A binder at this site has to accommodate charged and greasy groups side by side: lysines, an arginine and a glutamate lie among leucines and isoleucines, spread over helices and strands. Covering the hydrocarbon is favorable, but stripping water from the neighboring charges is costly unless they find new partners. The target was an HTH arsR-type domain-containing protein from Rickettsiaceae bacterium 4572_127, and the binder was a nanobody.

Target sequence: MYSINTNFNVIFKAISYKTRTDILKLISKQNNLCLMDLTEKLKMGKQTLEFHLKILKSAGLIISKRSKEKILLSCNKKQINSCFKEFTKFIN

Starting nanobody: QVQLQESGGGLVQTGGSLRLSCKASGRTLFIFDMAWSRQAPGKQREFVASINWDDGDTYYSGSVKGRFTVSRDNAKETVYLQMNDLKPEDSAVYYCAAESFELFSSSSRGTEYWGRGTQVTVSS

Predicted structure:
């Protein structure tokens, strides 16, 4: 079973808001974006971005890794795919 | 902002095993990497093992690969180092480290936190 938190409600709540799905879409298409890139591309204030990133990270939906002198973000597609696969099994 | 507490060190015979724990507390949400390092008397601190907090990817130094296993329990905010087939040259103070990012920094660099260390002594 895929790991950290497979609570469907937590993950579904995290992705049920347009701003957060926009964040996930952006970091899934443009791998290795840093935090400053996100504020510029989303035209979003730092405080608002932090609020949404906390929700996404708590749900296990983003991965942070060091690359040289930057912290880069990517989408945890494995966790998302596992959630939908397991939910489909759950209701069948 | 992040505090790290190591435990599990002690005295063990050559060939024996120990399990170290490191509990993280404070502002732990944005931790993305946790690592173990060690320092023997008169030597520089050296990397042992690390684990990515978000996806669980692990990395090991050549000297411990195959003998040590790093793992995590995110719900308990704890990382573990299982040390098997211990040798006298593994004797050292083992330090836990965590790397966290700061969302409001003008830099994308992370902040590094260290524990106080736990002594591991492997007797012949």

All structures and outcomes here were computed by a structure prediction model, not measured, and real binding may differ. Residues are numbered sequentially along each chain, not by an antibody scheme.

## Variant 1: F32V+F101I

Two binder phenylalanines became smaller, branched residues. Phe32 in CDR1 had rested on target Ser64, Lys65, Arg66 and Ile71, and Phe101 in CDR3 on target Leu35, Ser64 and Ile71. The modelled interface improved, and both substitutions were kept.

Val32 retained all its partners except Arg66, while Ile101 packed only against Ile71. Binder Asp54 gained a hydrogen bond to target Ser64, although binder Ile31 lost its backbone bond to target Lys57. Less bulk may have let neighboring residues settle closer.

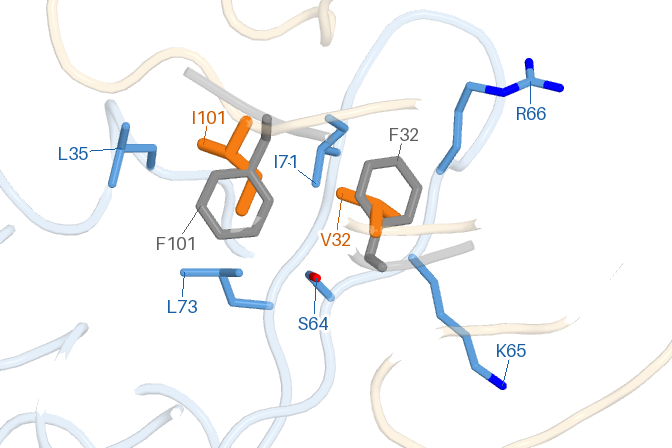
F32V+F101I near target Leu35, Ser64, Lys65 and Ile71, with old side chains gray, new ones orange and target residues blue. Each close-up shows one of several predicted models, with close polar atoms joined by dashes; the description keeps to bonds found in a majority of the models.

## Variant 2: V32A+D54Y+L103N

Val32 had lain against the target's strands, Asp54 in CDR2 had bonded to target Lys57 and Ser64, and Leu103 in CDR3 had touched target Leu35 and Glu50. Predicted affinity fell sharply, and the model could not place the binder reliably. Losing a salt bridge and hydrophobic surface together was a plausible cause.

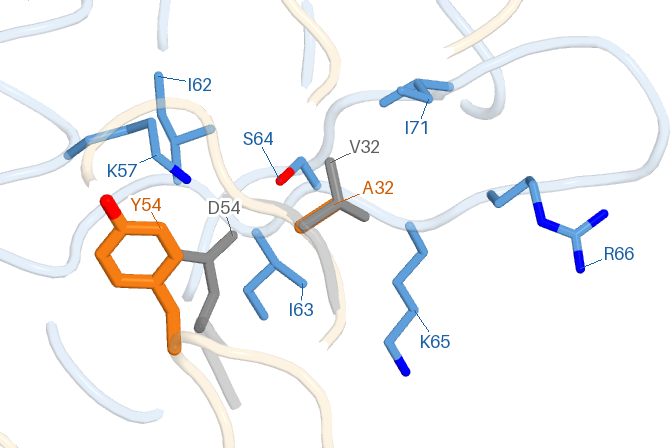
D54Y+V32A overlaid on the earlier pose, near target Lys57, Ser64 and Ile71.

## Variant 3: D55G+E99D

Binder Asp55 and Glu99 had formed salt bridges with target Lys65 and Arg66, respectively. This variant was far inferior by the score, with no dependable binding geometry. Glycine removes one carboxylate and aspartate shortens the reach of the other, so either pairing could have suffered.

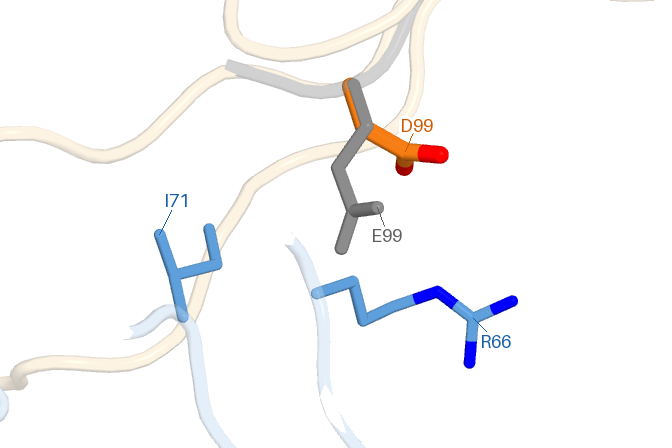
E99D overlaid on the earlier pose, beside target Arg66 and Ile71.

## Variant 4: L29S+I31T+L103F

In CDR1, Leu29 had touched target Lys54 and Lys57, while Ile31 only grazed the target. Binder Leu103 lay against target Leu35 and Glu50. Predicted affinity rose, making this the best design so far.

Phe103 reached target Leu53 as well, Thr31 restored the backbone hydrogen bond to Lys57, and Ser29 stayed against Lys54. The ring probably covered the leucines better, and small polar residues may suit the lysine-rich surroundings, but the contributions were not separated.

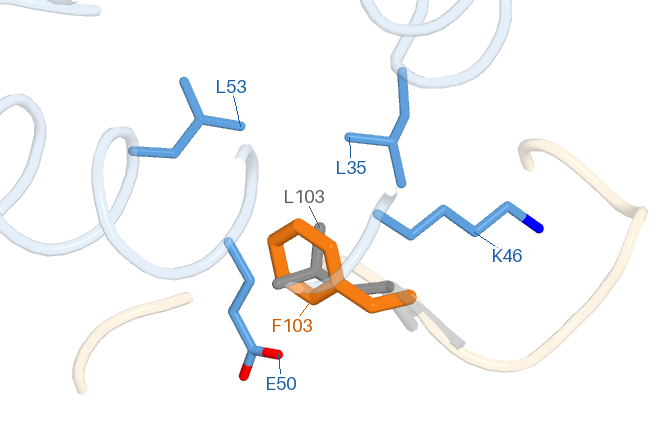
L103F among target Leu35, Lys46, Glu50 and Leu53.

## Variant 5: S29F+V32Y+F103L

Aromatic rings replaced Ser29, beside target Lys54, and Val32, on the target's strands, while Phe103, on target Leu35 and Leu53, reverted to leucine. The combination was predicted to be very damaging. No trustworthy pose emerged, so crowding in CDR1 and thinner packing in CDR3 remained conjectures.

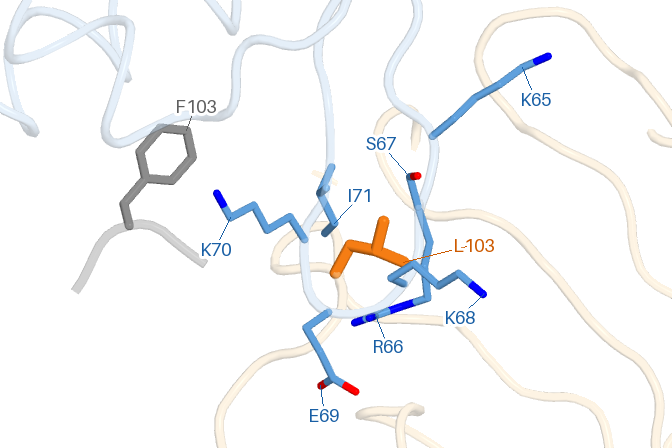
F103L overlaid on the earlier pose, with target Lys65 through Ile71 drawn.

## Variant 6: R27Y+D55R+F103L

Binder Arg27 had paired with target Glu50, binder Asp55 with target Lys65, and Phe103 had covered the target's leucine patch. The modelled interface deteriorated severely, leaving the binder's position uncertain. Neither salt bridge could survive these substitutions, and the new arginine would probably repel Lys65.

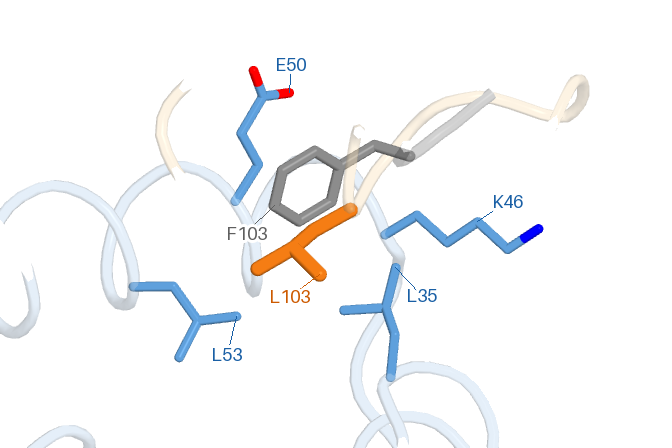
F103L overlaid on the earlier pose, near target Leu35, Glu50 and Leu53.

## Variant 7: D54Y+F103L

Binder Asp54 had made a salt bridge to target Lys57 and hydrogen bonds to the backbone and side chain of Ser64. Phe103 had sat on the target's leucines. Predicted affinity dropped steeply, and no reliable complex was found. Because Leu103 had worked in earlier designs, suspicion fell mainly on Tyr54, which cannot reproduce the bonding of a compact carboxylate.

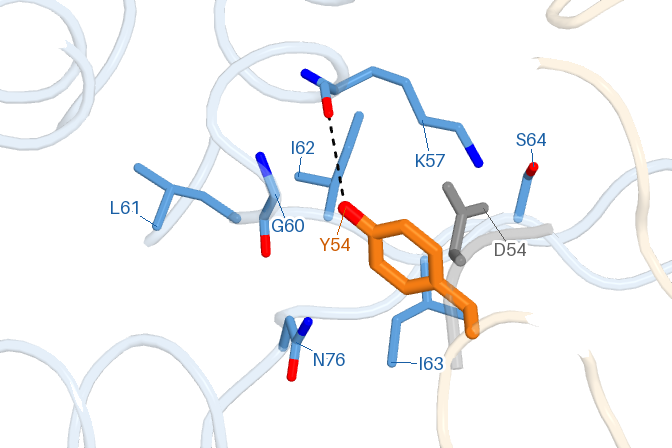
D54Y near target Lys57, Ile63 and Ser64.

## Variant 8: S29V+N52S+I101L

Asn52 in CDR2 had hydrogen-bonded to the backbone of target Ser64, while binder Ser29 and Ile101 touched target Lys54 and Ile71, respectively. The result was much inferior by the score and lacked a credible pose. Serine may have been too short to reach the strand, though the other substitutions could also have contributed.

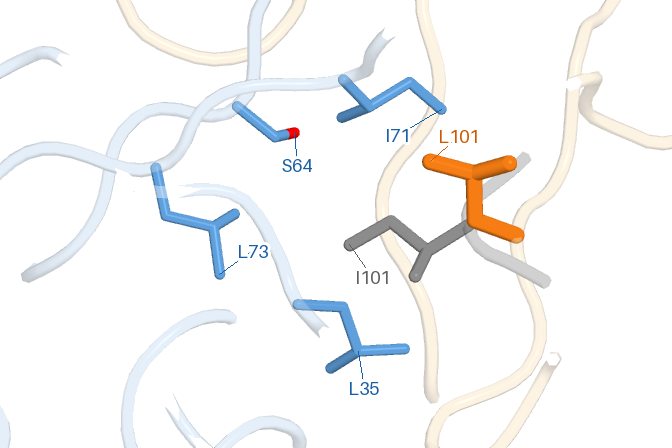
I101L overlaid on the earlier pose, near target Leu35, Ser64, Ile71 and Leu73.

## Variant 9: S29E+D54W+F103V

Binder Ser29 had adjoined target Lys54, binder Asp54 had linked target Lys57 and Ser64, and Phe103 had spanned the target's leucines. Replacing them was predicted to be highly damaging, and the docking became uncertain. An added acid at position 29 apparently could not make up for losing both the well-placed aspartate and the ring at 103.

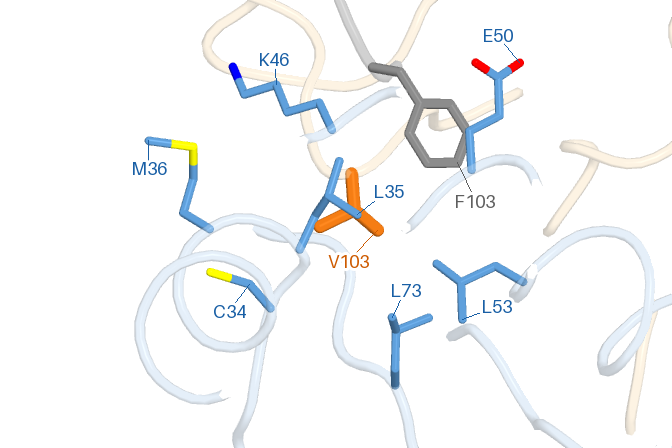
F103V overlaid on the earlier pose, near target Leu35, Glu50 and Leu53.

## Variant 10: D57E+F104Y+R109E

Binder Asp57 had paired with target Lys65. In CDR3, Phe104 had only brushed target Glu50, and Arg109 had formed a salt bridge with target Glu69. This variant was superior by the score, and all three substitutions were carried forward.

Glu57 preserved the bridge to Lys65, and Tyr104 packed against Glu50 and hydrogen-bonded to it. Glu109 lay along target Lys70 and Ile71, bonding to the Ile71 backbone as binder Ser108 lost its own bond there. The new hydrogen bonds plausibly outweighed what was given up.

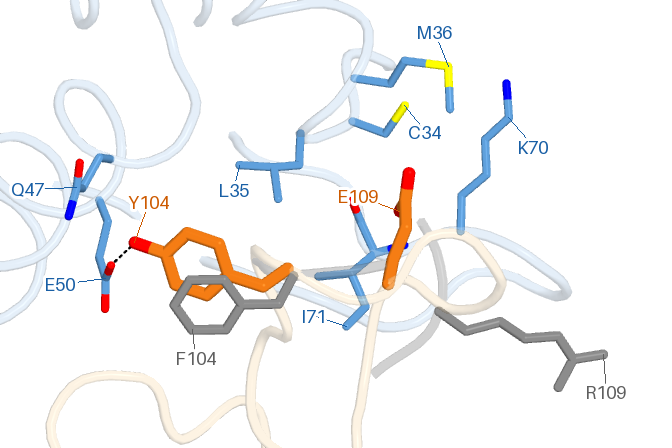
R109E+F104Y with target Glu50, Lys70 and Ile71.

## Variant 11: D55E+Y104N+G110T

Binder Asp55 had contacted target Ile63 and Lys65, Tyr104 had bonded to target Glu50, and Gly110 had scarcely reached the target. The modelled interface deteriorated markedly.

Glu55 kept its salt bridge, and Thr110 gained a hydrogen bond to target Arg66 and packing with Ile71. However, Asn104 found no lasting partner, and binder Asn52 stopped packing against Lys65. Losing the tyrosine was a likely cost, one that new contacts elsewhere did not repay.

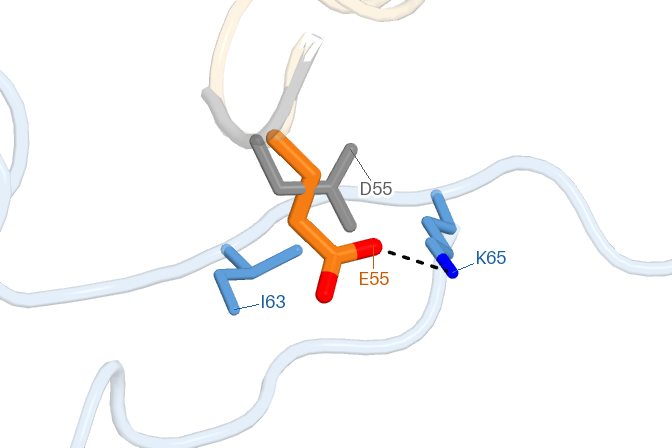
D55E beside target Ile63 and Lys65.

## Variant 12: F30W+N52G

Phe30 in CDR1 had lain on a target helix at Glu50, Leu53 and Lys54, while Asn52 held the backbone of target Ser64. Predicted affinity fell far below that of the best design so far, without a settled pose. Glycine cannot supply the side-chain hydrogen bond, and tryptophan may have been too large against the helix.

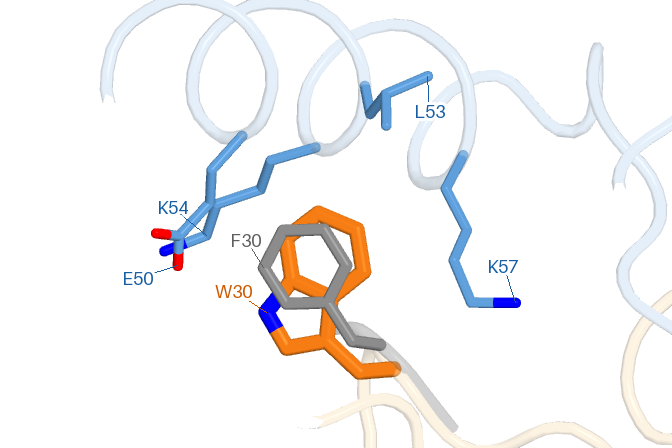
F30W near target Glu50, Leu53, Lys54 and Lys57.

## Variant 13: S29D+T31Y+V32I

Within CDR1, Ser29 had touched target Lys54, Thr31 had bonded through its backbone to target Lys57, and Val32 had rested on the strands. The variant was inferior by the score.

Tyr31 and Ile32 preserved their predecessors' contacts, but Asp29 hardly engaged the nearby lysines. Binder Phe30 traded target Glu50 and Leu53 for Lys57, and binder Arg27 lost its salt bridge to Glu50, suggesting that the loop had shifted unfavorably.

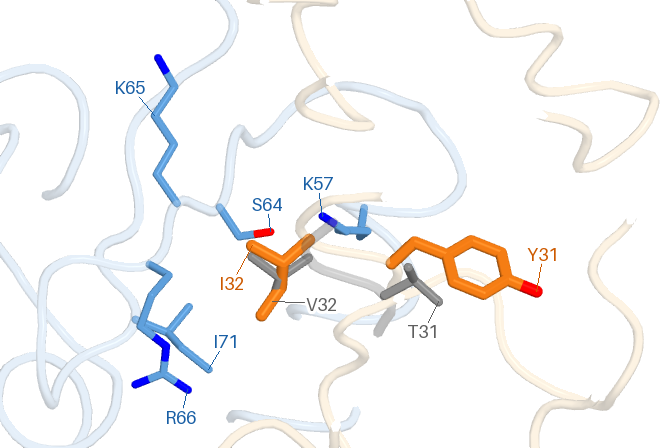
V32I+T31Y near target Lys57, Ser64, Lys65 and Ile71.

## Variant 14: S29W+N52A+E109W

Binder Ser29 had sat beside target Lys54, while Asn52 and Glu109 had bonded to the target backbone at Ser64 and Ile71, respectively. These substitutions were predicted to be severely damaging, and no convincing arrangement remained. Removing both hydrogen-bonding groups while adding bulky indoles offered a likely explanation.

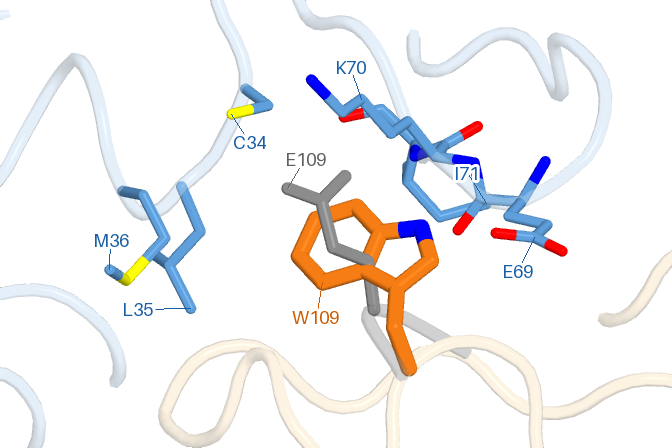
E109W near target Glu69, Lys70 and Ile71.

## Variant 15: S29T+D55G+E109R

Binder Ser29 had contacted target Lys54, Asp55 had bridged to target Lys65, and Glu109 had lain along target Lys70 and Ile71. Predicted affinity fell greatly, and the binder could not be placed with confidence. Arg109 had been accommodated earlier, whereas D55G had also featured in variant 3, which pointed tentatively to the missing aspartate.

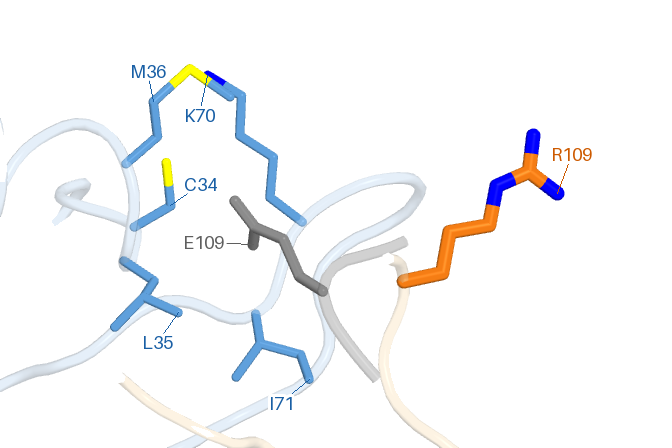
E109R overlaid on the earlier pose, near target Cys34, Lys70 and Ile71.

## Variant 16: E99W+E109L

Two CDR3 acids became hydrophobic: Glu99, the salt-bridge partner of target Arg66, and Glu109, which had bonded to the backbone of target Ile71. The modelled interface deteriorated.

Trp99 packed against Arg66, Leu109 touched target Glu69, and binder Ser108 recovered its backbone bond to Ile71. Nonpolar contact seemed an incomplete replacement for carboxylates along this largely basic stretch.

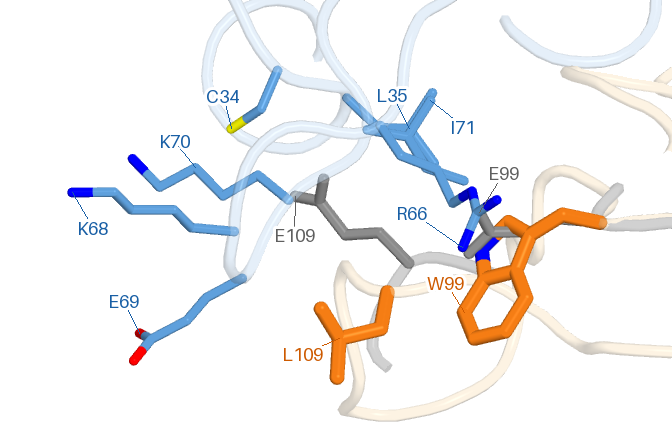
E109L+E99W with target Arg66, Glu69, Lys70 and Ile71.

## Variant 17: N52W+F103L+S105E

Binder Asn52 had bonded to target Ser64. Phe103 had covered the target's leucines and made a backbone hydrogen bond to target Lys46, which binder Ser105 only skimmed. By the score this variant was far inferior, and its pose was unreliable. Tryptophan probably fitted poorly in the asparagine's place, though it was not tested alone.

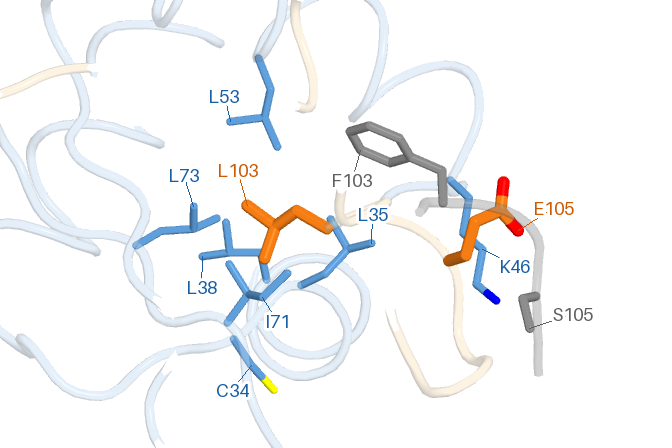
F103L+S105E overlaid on the earlier pose, near target Leu35, Lys46 and Leu53.

## Variant 18: N52D+I101V

Asn52, on the backbone of target Ser64, became an acid of similar shape, and Ile101, by now only lightly touching target Ile71 and its surroundings, lost a carbon. Predicted affinity fell sharply, with no well-defined complex to inspect. Asparagine's side chain can donate a hydrogen bond and aspartate's normally cannot, which may have mattered more than adding charge near target Lys65.

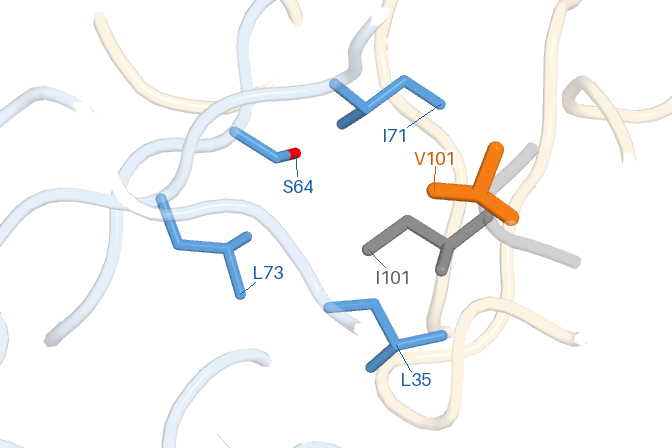
I101V overlaid on the earlier pose, near target Leu35, Ser64, Ile71 and Leu73.

## Variant 19: F30Y+S105G

Binder Phe30 had packed against target Glu50, Leu53 and Lys54, and Ser105 had made only glancing contact with target Lys46. The pair was predicted to be damaging.

Tyr30 kept Glu50 and Lys54 but lost Leu53, and Gly105 had no stable contact, although binder Ser108 gained a backbone hydrogen bond to target Arg66. The hydroxyl may have drawn the ring off the leucine, or glycine may have loosened CDR3.

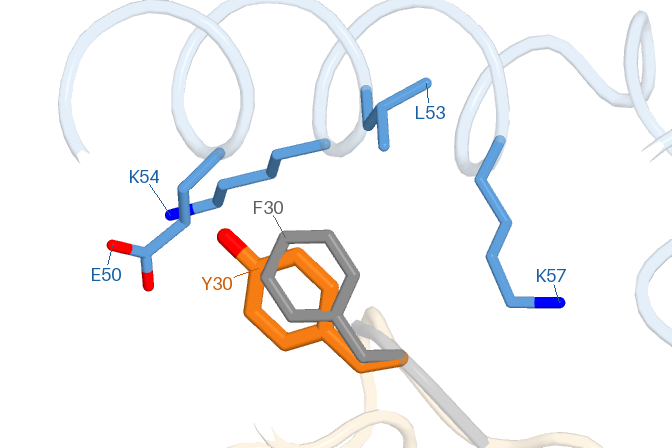
F30Y beside target Glu50, Leu53, Lys54 and Lys57.

## The resulting design

Variant 10 was the best overall, far superior to the starting nanobody by the score. It carried L29S+I31T+F32V+D57E+F101I+L103F+F104Y+R109E.

Final sequence: QVQLQESGGGLVQTGGSLRLSCKASGRTSFTVDMAWSRQAPGKQREFVASINWDDGETYYSGSVKGRFTVSRDNAKETVYLQMNDLKPEDSAVYYCAAESIEFYSSSSEGTEYWGRGTQVTVSS

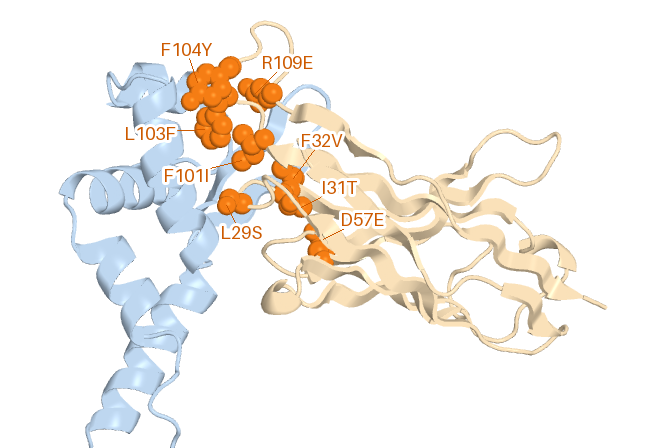
The whole final complex, with the target pale blue, the binder pale orange and side chains that differ from the start as orange spheres.

## What this target wants from a binder

The predictions favor a polar CDR2 against the target's strand: Asn52 and Asp54 bonding to target Ser64, Asp54 pairing with target Lys57, and acids at binder positions 55 and 57 meeting target Lys65. In CDR3, they favor Glu99 opposite target Arg66 and Glu109 on the backbone of target Ile71.

On the helical side, they favor phenylalanines at binder positions 30 and 103 over target Leu53, with binder Arg27 and Tyr104 engaging target Glu50. Compact side chains at binder positions 29, 31 and 32 completed the best modelled fit.

The predictions argue against replacing Asn52, Asp54 or Asp55, enlarging CDR1 side chains, shrinking the rings at 103 and 104, or exchanging the CDR3 acids for hydrophobic residues. Because every variant combined substitutions, each single-position preference remains an inference.